The target is the beta subunit of a Spirochaetia beta-galactosidase, possibly just one domain of it.

Target sequence: MLLDLLDNLEWYRLLHPKMQTVIDILDRSLPYEDAVGQHRVDNLSYQILTYMTDEQGVMQSAAERQLHVMLEGEELFSLQDDGQPLVVARFTVSSFVLVAKGEVYRHQQVLNTSCAVKKVVFRLPESEL

Starting minibinder sequence: MSKLEKLAEKVLEKIEEAFEEIGEPAEGLVDLEKLLKFLRRIADDIEPLDIPLVFVHFVEDKEGNYFDITVRIINKDGEYDVDVEVEKVSQ

Predicted starting complex, target first:
């Protein structure tokens, strides 16, 4: 799991052949206007999510490499190992979180007070089939 | 001591220095074993890439103070250069 400023995203272009496509989509502001649900642009899949944060949050496993970009709101985002947090991050607007395939993370967890979150999750599989 | 173990110890040292610069104690805020587990996971995926590794770790001390620890790791010709910034934040 990596977390950095969205302004630095271009430093990570070599992580995936489609990273430039992610940058182009974000530069066009498409996710900010997209409806909730699944989207596909230039052979890159992403999902727009909305939810309210709560004290427990939600535990999930990454089926594929994922890049999360916060569009509205804030949450705690933590990398988990054997049910214990390894890294806990404040995930806010103007940041991204990169999650590796098979990583278990907790998100949707309240940071300050419960708030509405809108984020985009890009799928960046190792294979480009 | 492995290369990743030396890196983890260097990261902890830089974290302690960054807390000292802001006049706050660092004791017990970062666990070396957890840091090693984390570094092993990201190294397996991206070690052959010559890119900076950046992560932020959010912690609470015994007095209820909150901090963001920003760690930047750059591989320069087989040596790790580590830069750490600590910011006192609100929850």
């Amino acid at each position: 799991m990596l977390l950095d400023l969205l302004d630095n995203l271009e430093w990570y272009r070599l992580l995936h052949p489609k990273m430039q496509t992610v940058i182009d989509i974000l530069d066009r502001s498409l996710p900010y206007e997209d409806a909730v649900g699944q989207h596909r642009v230039d052979n890159l899949s992403y999902q727009i999510l909305t939810y309210m944060t709560d004290e427990q949050g939600v535990m999930q496993s990454a089926a594929e490499r994922q890049l999360h970009v916060m569009l509205e709101g804030e949450e705690l985002f933590s990398l988990q190992d054997d049910g214990q947090p390894l890294v806990v991050a404040r995930f806010t607007v103007s940041s991204f979180v990169l999650v590796a395939k098979g990583e278990v993370y907790r998100h949707q967890q309240v940071l300050n007070t419960s708030c509405a979150v809108k984020k985009v999750v890009f799928r960046l599989p190792e294979s480009e089939l | 001591m492995s290369k990743l173990e030396k890196l983890a110890e260097k990261v902890l040292e830089k974290i302690e220095e960054a807390f000292e610069e802001i006049g706050e104690p660092a004791e017990g805020l970062v666990d070396l074993e957890k840091l090693l587990k984390f570094l092993r996971r990201i190294a397996d995926d991206i070690e052959p890439l010559d890119i900076p590794l950046v992560f932020v770790h959010f912690v609470e001390d015994k007095e209820g103070n909150y901090f963001d620890i920003t760690v930047r790791i750059i591989n320069k010709d087989g040596e790790y250069d580590v830069d750490v910034e600590v910011e006192k934040v609100s929850q």

All structures and outcomes here were predicted by computation, and none was measured in an experiment.

## Trial 1: F58Y

F58Y, in the binder's first strand, ranked better than the starting design and was kept. Like phenylalanine, tyrosine lay against target L76, V88, R90 and L111 and made a backbone hydrogen bond with V88, although the contact with target A89 dropped away. The added hydroxyl showed no new hydrogen bond, so the contacts do not explain the gain.

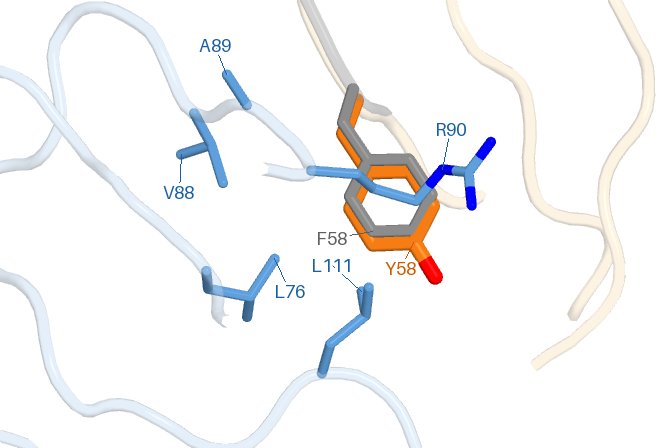
F58Y with the old side chain in gray, the new one in orange, and target L76, V88, A89, R90 and L111 in blue. The close-ups each come from a single predicted structure, whose polar contacts are dashed; the text follows the consensus of the predictions, so the two can differ.

## Trial 2: V54Q

With V54Q, in the same strand, the design ranked far better, and the change was carried forward. Valine had touched target D4 and paired its backbone with target L3. Glutamine kept both interactions and added hydrogen bonds to D4 and the L3 backbone, while its own backbone bonded to target Y12. Its longer, polar side chain probably suited this strand edge because an amide can make hydrogen bonds that valine's side chain cannot. Binder D45 also gained a salt bridge with target R65, which may have contributed.

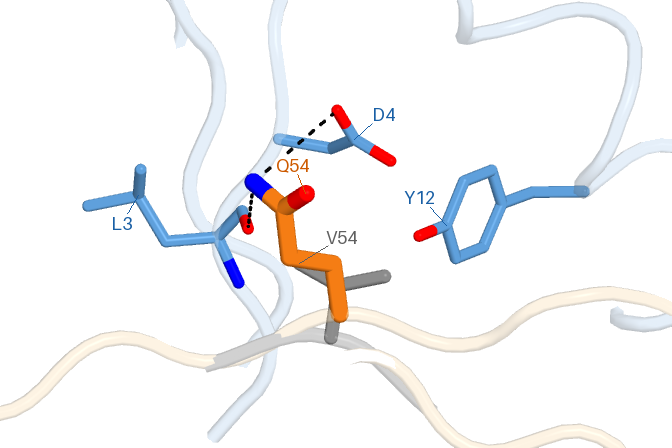
V54Q beside target L3, D4 and Y12.

## Trial 3: F38M

F38M, in the binder's second helix, ranked far worse than the best design so far. The phenylalanine ring had covered a hydrophobic patch formed by target M1, L79, L86 and V87, of which methionine reached only V87. Binder I42 also lost touch with target L2. Methionine is hydrophobic too, but a narrow, flexible chain was apparently a poor substitute for a broad ring.

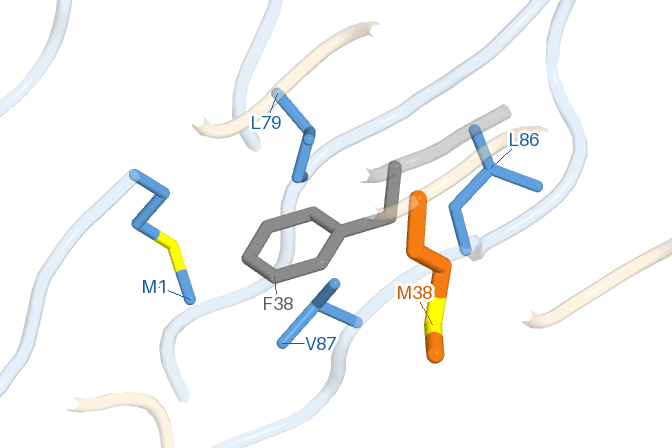
F38M with target M1, L79, L86 and V87.

## Trial 4: K37G

Next door in the helix, K37G also ranked far worse. Lysine had formed a salt bridge with target D81 and rested against target L86, whereas glycine made no lasting contact. Losing both the charge and the aliphatic stem probably accounted for the drop, and glycine's tendency to destabilize helices may have added to it.

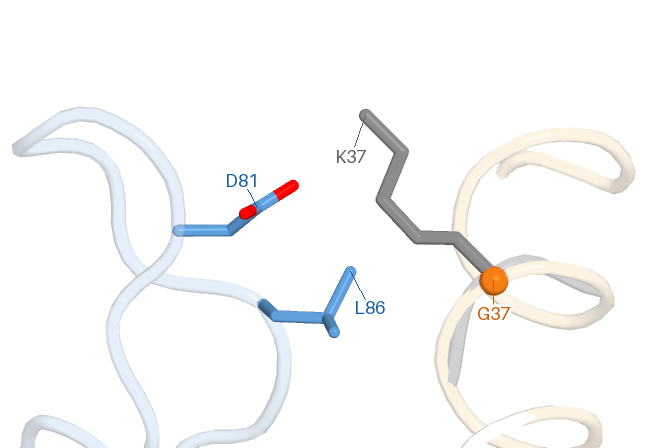
K37G near target D81 and L86.

## Trial 5: I42K

The I42K variant, changed further along the second helix, ranked far worse than the best design so far. Isoleucine had sat against target L2, while lysine touched target M1 instead. Nearby, binder D45 lost its contact with target L15 and its salt bridge with target R65. A likely reading is that this site favored a hydrophobic partner for L2, and that a long, charged side chain disturbed the local fit.

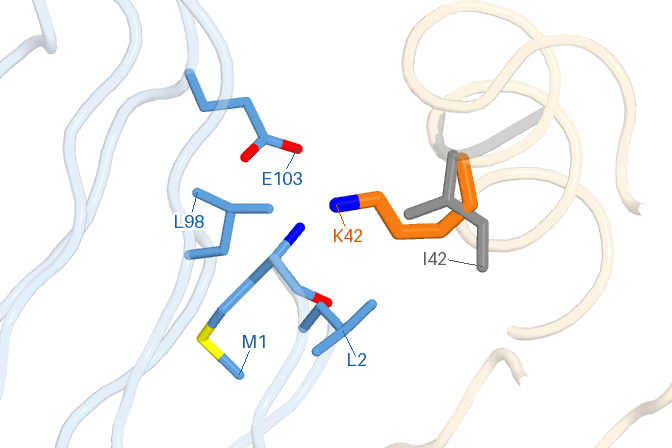
I42K among target M1, L2, L98 and E103.

## Trial 6: F38V

F38V ranked worse, so phenylalanine stayed. Valine held on to target L86 and V87 but fell short of M1 and L79, and new contacts from binder I46 and I51 to target L15 did not make up the difference. The penalty was smaller than with methionine, possibly because valine retained L86. Both substitutions suggested that full coverage of the patch mattered.

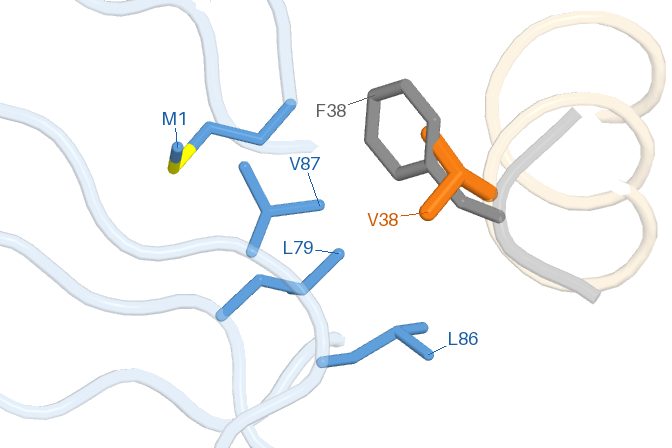
F38V with target M1, L79, L86 and V87.

## Trial 7: R41F

R41F, again in the second helix, ranked far worse than the best design so far. Arginine had made a salt bridge with target D81, hydrogen-bonded to the backbone of target Q80 and leaned on target L86. Phenylalanine still touched target L79, D81 and L86, but could supply neither polar interaction. Binder Q54 also lost its side-chain bond to the target L3 backbone. Filling the space seemed insufficient without the charge and hydrogen-bond donors.

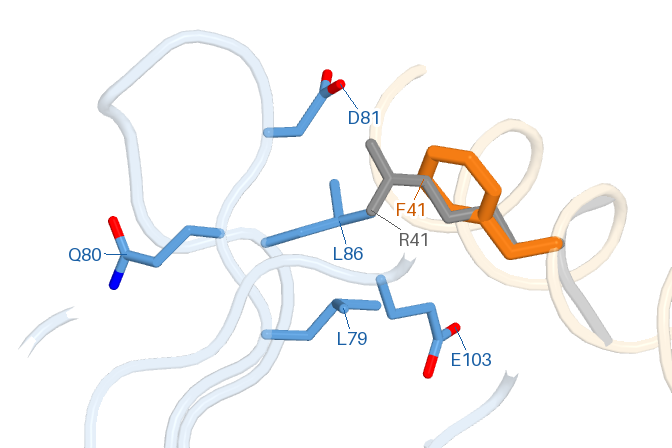
R41F beside target L79, Q80, D81, L86 and E103.

## Trial 8: R41N

At the same position, R41N likewise ranked far worse. Asparagine only grazed target L79, L86 and E103, leaving arginine's interactions with Q80 and D81 unreplaced. Once more, the side chain of binder Q54 lost its bond to target L3. Since neither a large aromatic nor a small polar residue served, arginine's combination of reach and positive charge was probably what counted.

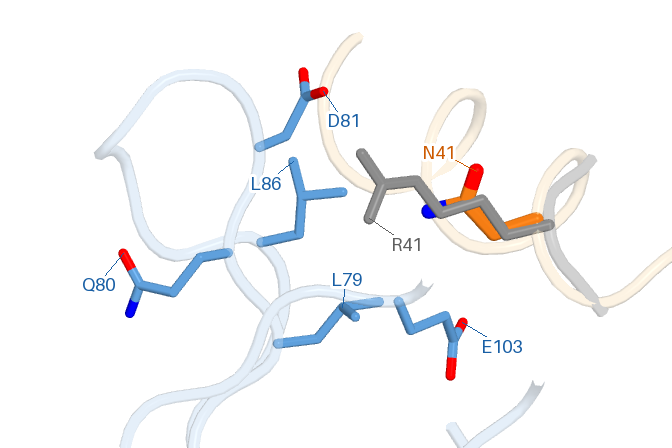
R41N beside target L79, Q80, D81, L86 and E103.

## Trial 9: D68A

In the binder's second strand, D68A ranked far worse than the best design so far. Aspartate had formed a salt bridge with target R90, which alanine cannot do. The variant could not be placed reliably on the target, so its contacts were unknown. The charge pair may have helped fix the binder's orientation, though an effect on the binder's own fold was also possible.

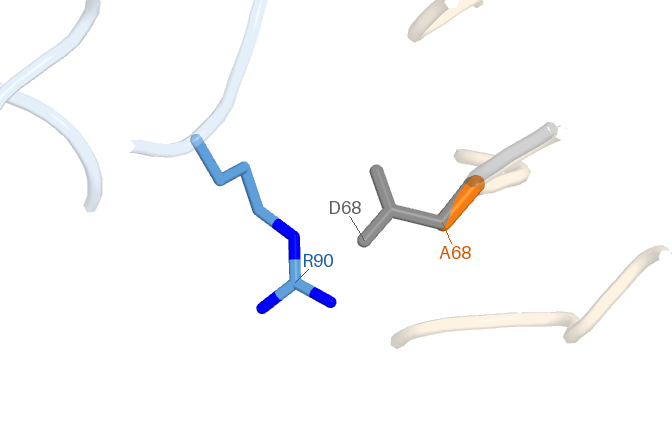
D68A near target R90, with the variant laid onto the earlier design's pose.

## Trial 10: I51K

I51K, in the loop before the binder's first strand, ranked better and joined F58Y and V54Q in the best design so far. Isoleucine had only brushed target W11 and Y12, whereas lysine settled against W11. Its long chain and positive tip can both suit a tryptophan ring, which may explain the gain. Other contacts shifted too: binder L49 moved from target L14 to Y12, and binder R41 met target L79 while giving up its bond to Q80.

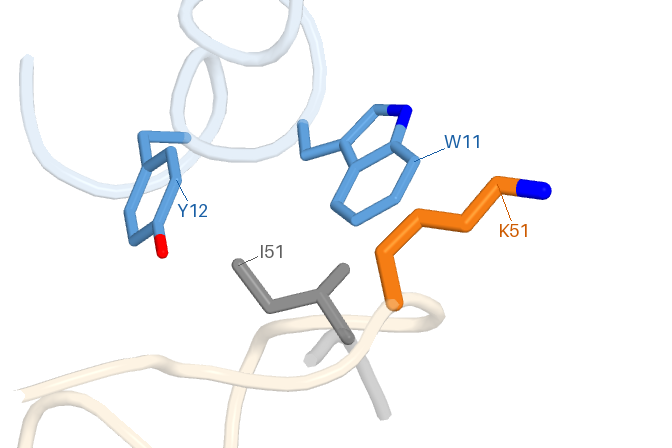
I51K next to target W11 and Y12.

## Trial 11: Q54V

Restoring the original residue with Q54V made the design rank worse, and glutamine was retained. Valine preserved the contact with target D4 and the backbone hydrogen bonds to target L3 and Y12. What disappeared was the bond from the glutamine side chain to the L3 backbone. That pointed to the amide as a source of glutamine's advantage, and showed that the Y12 bond did not require it.

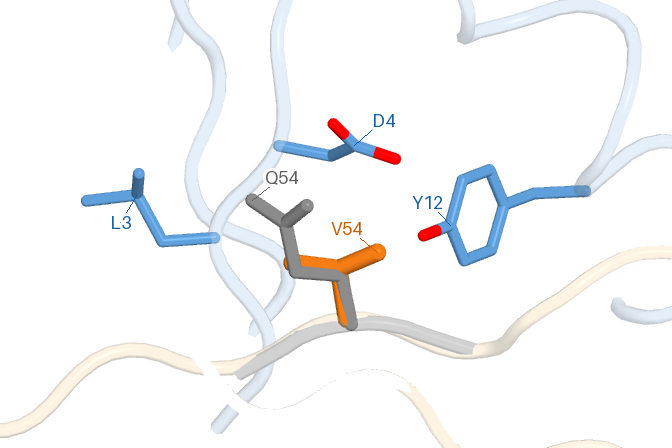
Q54V with target L3, D4 and Y12.

## Trial 12: Y58Q

Y58Q ranked far worse than the best design so far. Tyrosine had nestled among target L76, V88, R90 and L111, with its backbone bonded to V88. With glutamine, no dependable binding arrangement emerged, so there were no new contacts to compare. Both phenylalanine and tyrosine had occupied this largely hydrophobic site, suggesting that the aromatic ring acted as an anchor.

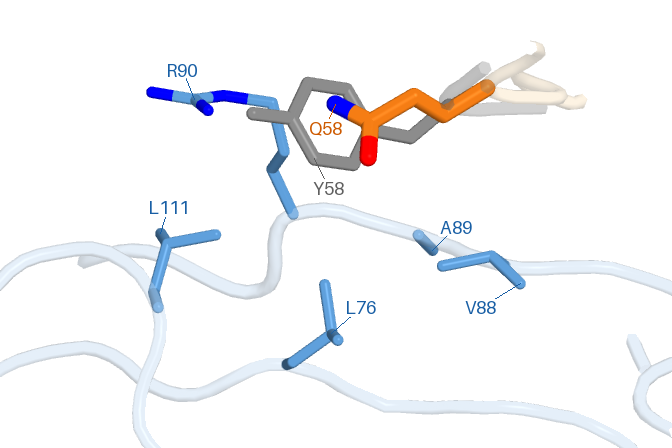
Y58Q among target L76, V88, A89, R90 and L111.

## Trial 13: V89M

Near the binder's C-terminus, V89M left the ranking about the same and was not adopted. Valine had rested against target R90, while methionine made only a glancing contact. Loosening it had no clear cost, so this contact probably contributed little.

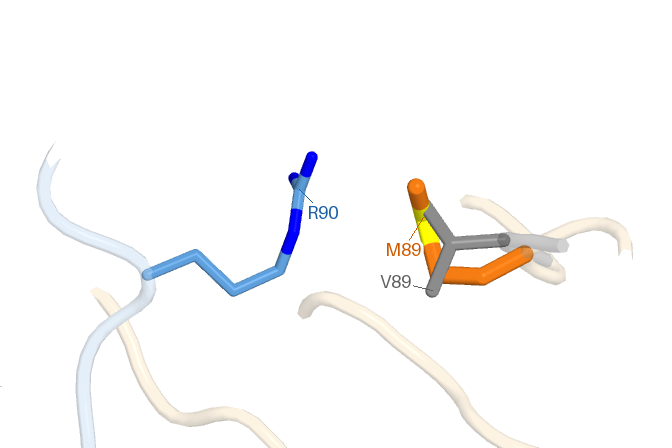
V89M beside target R90.

## Trial 14: V56Y

Back in the first strand, V56Y ranked far worse. Valine had fitted against target L3 and A89, and tyrosine kept only L3. Binder Q54 lost both its backbone and side-chain hydrogen bonds to target L3, although it gained one to D4. The bulky ring probably could not fit without prying the paired strands apart.

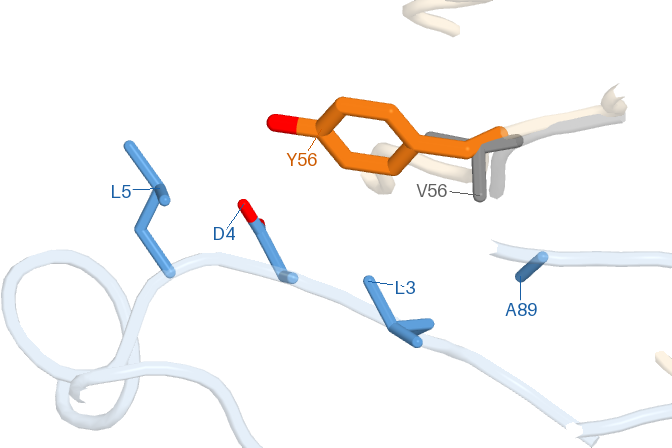
V56Y with target L3, D4, L5 and A89.

## Trial 15: K37E

The charge reversal K37E ranked far worse than the best design so far. Lysine's salt bridge with target D81 and its contact with target L86 were gone, and glutamate placed a negative charge close to D81. Repulsion probably hurt, but K37G had also fared badly without it, so the loss of lysine's own interactions was the likelier common cause.

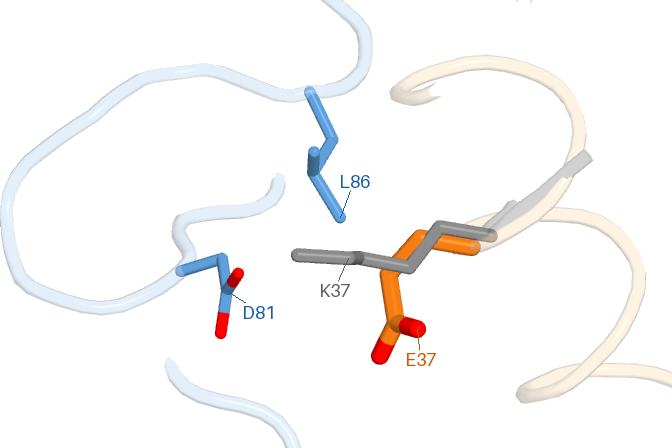
K37E near target D81 and L86.

## Trial 16: Q91S

Q91S, at the binder's C-terminus, ranked about level with the best design so far and was not kept. Glutamine had only skimmed target N112, and serine made no persistent contact. This end of the chain seemed to have little interaction to lose.

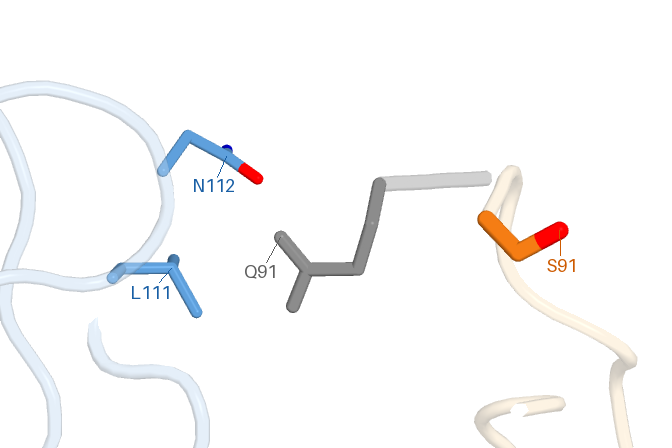
Q91S near target L111 and N112.

## The overall best and what the predictions favor

The overall best design carried F58Y, V54Q and I51K. It ranked far better than the start, and its interface was predicted with confidence.

Final sequence: MSKLEKLAEKVLEKIEEAFEEIGEPAEGLVDLEKLLKFLRRIADDIEPLDKPLQFVHYVEDKEGNYFDITVRIINKDGEYDVDVEVEKVSQ

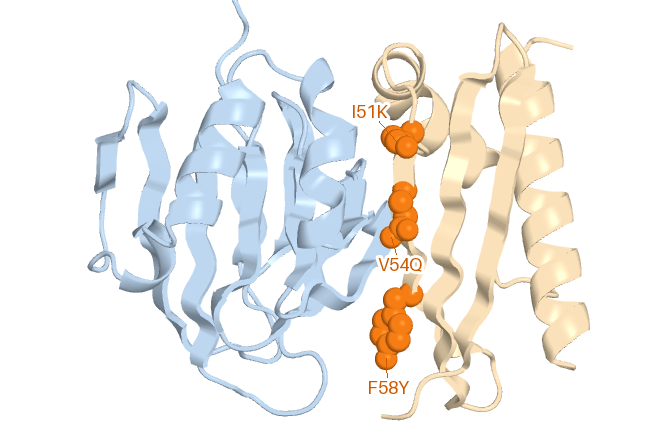
The whole final complex, with the target in pale blue, the binder in pale orange and the side chains that differ from the start as orange spheres.

On the binder's second helix, the predictions favor a broad aromatic ring at 38 for the target patch of M1, L79, L86 and V87, and a hydrophobic residue at 42 for target L2. Beside them, they favor long, positive side chains at 37 and 41. In the final model both formed salt bridges with target D81, and binder R41 also paired with target E103.

Along the binder's strands, they favor glutamine at 54 to hydrogen-bond with the target L3 backbone, a compact hydrophobic residue at 56, an aromatic at 58 (tyrosine over phenylalanine), and an acidic residue at 68 facing target R90. In the loop, lysine at 51 is preferred to isoleucine against target W11. Binder positions 89 and 91 appeared tolerant, though each saw only one substitution.

For better predicted binding, the changes to avoid in the binder are removing the rings at 38 or 58, losing the charges at 37, 41 or 68, placing an acid beside target D81, putting lysine at 42, and crowding the strand pairing with a bulky residue at 56.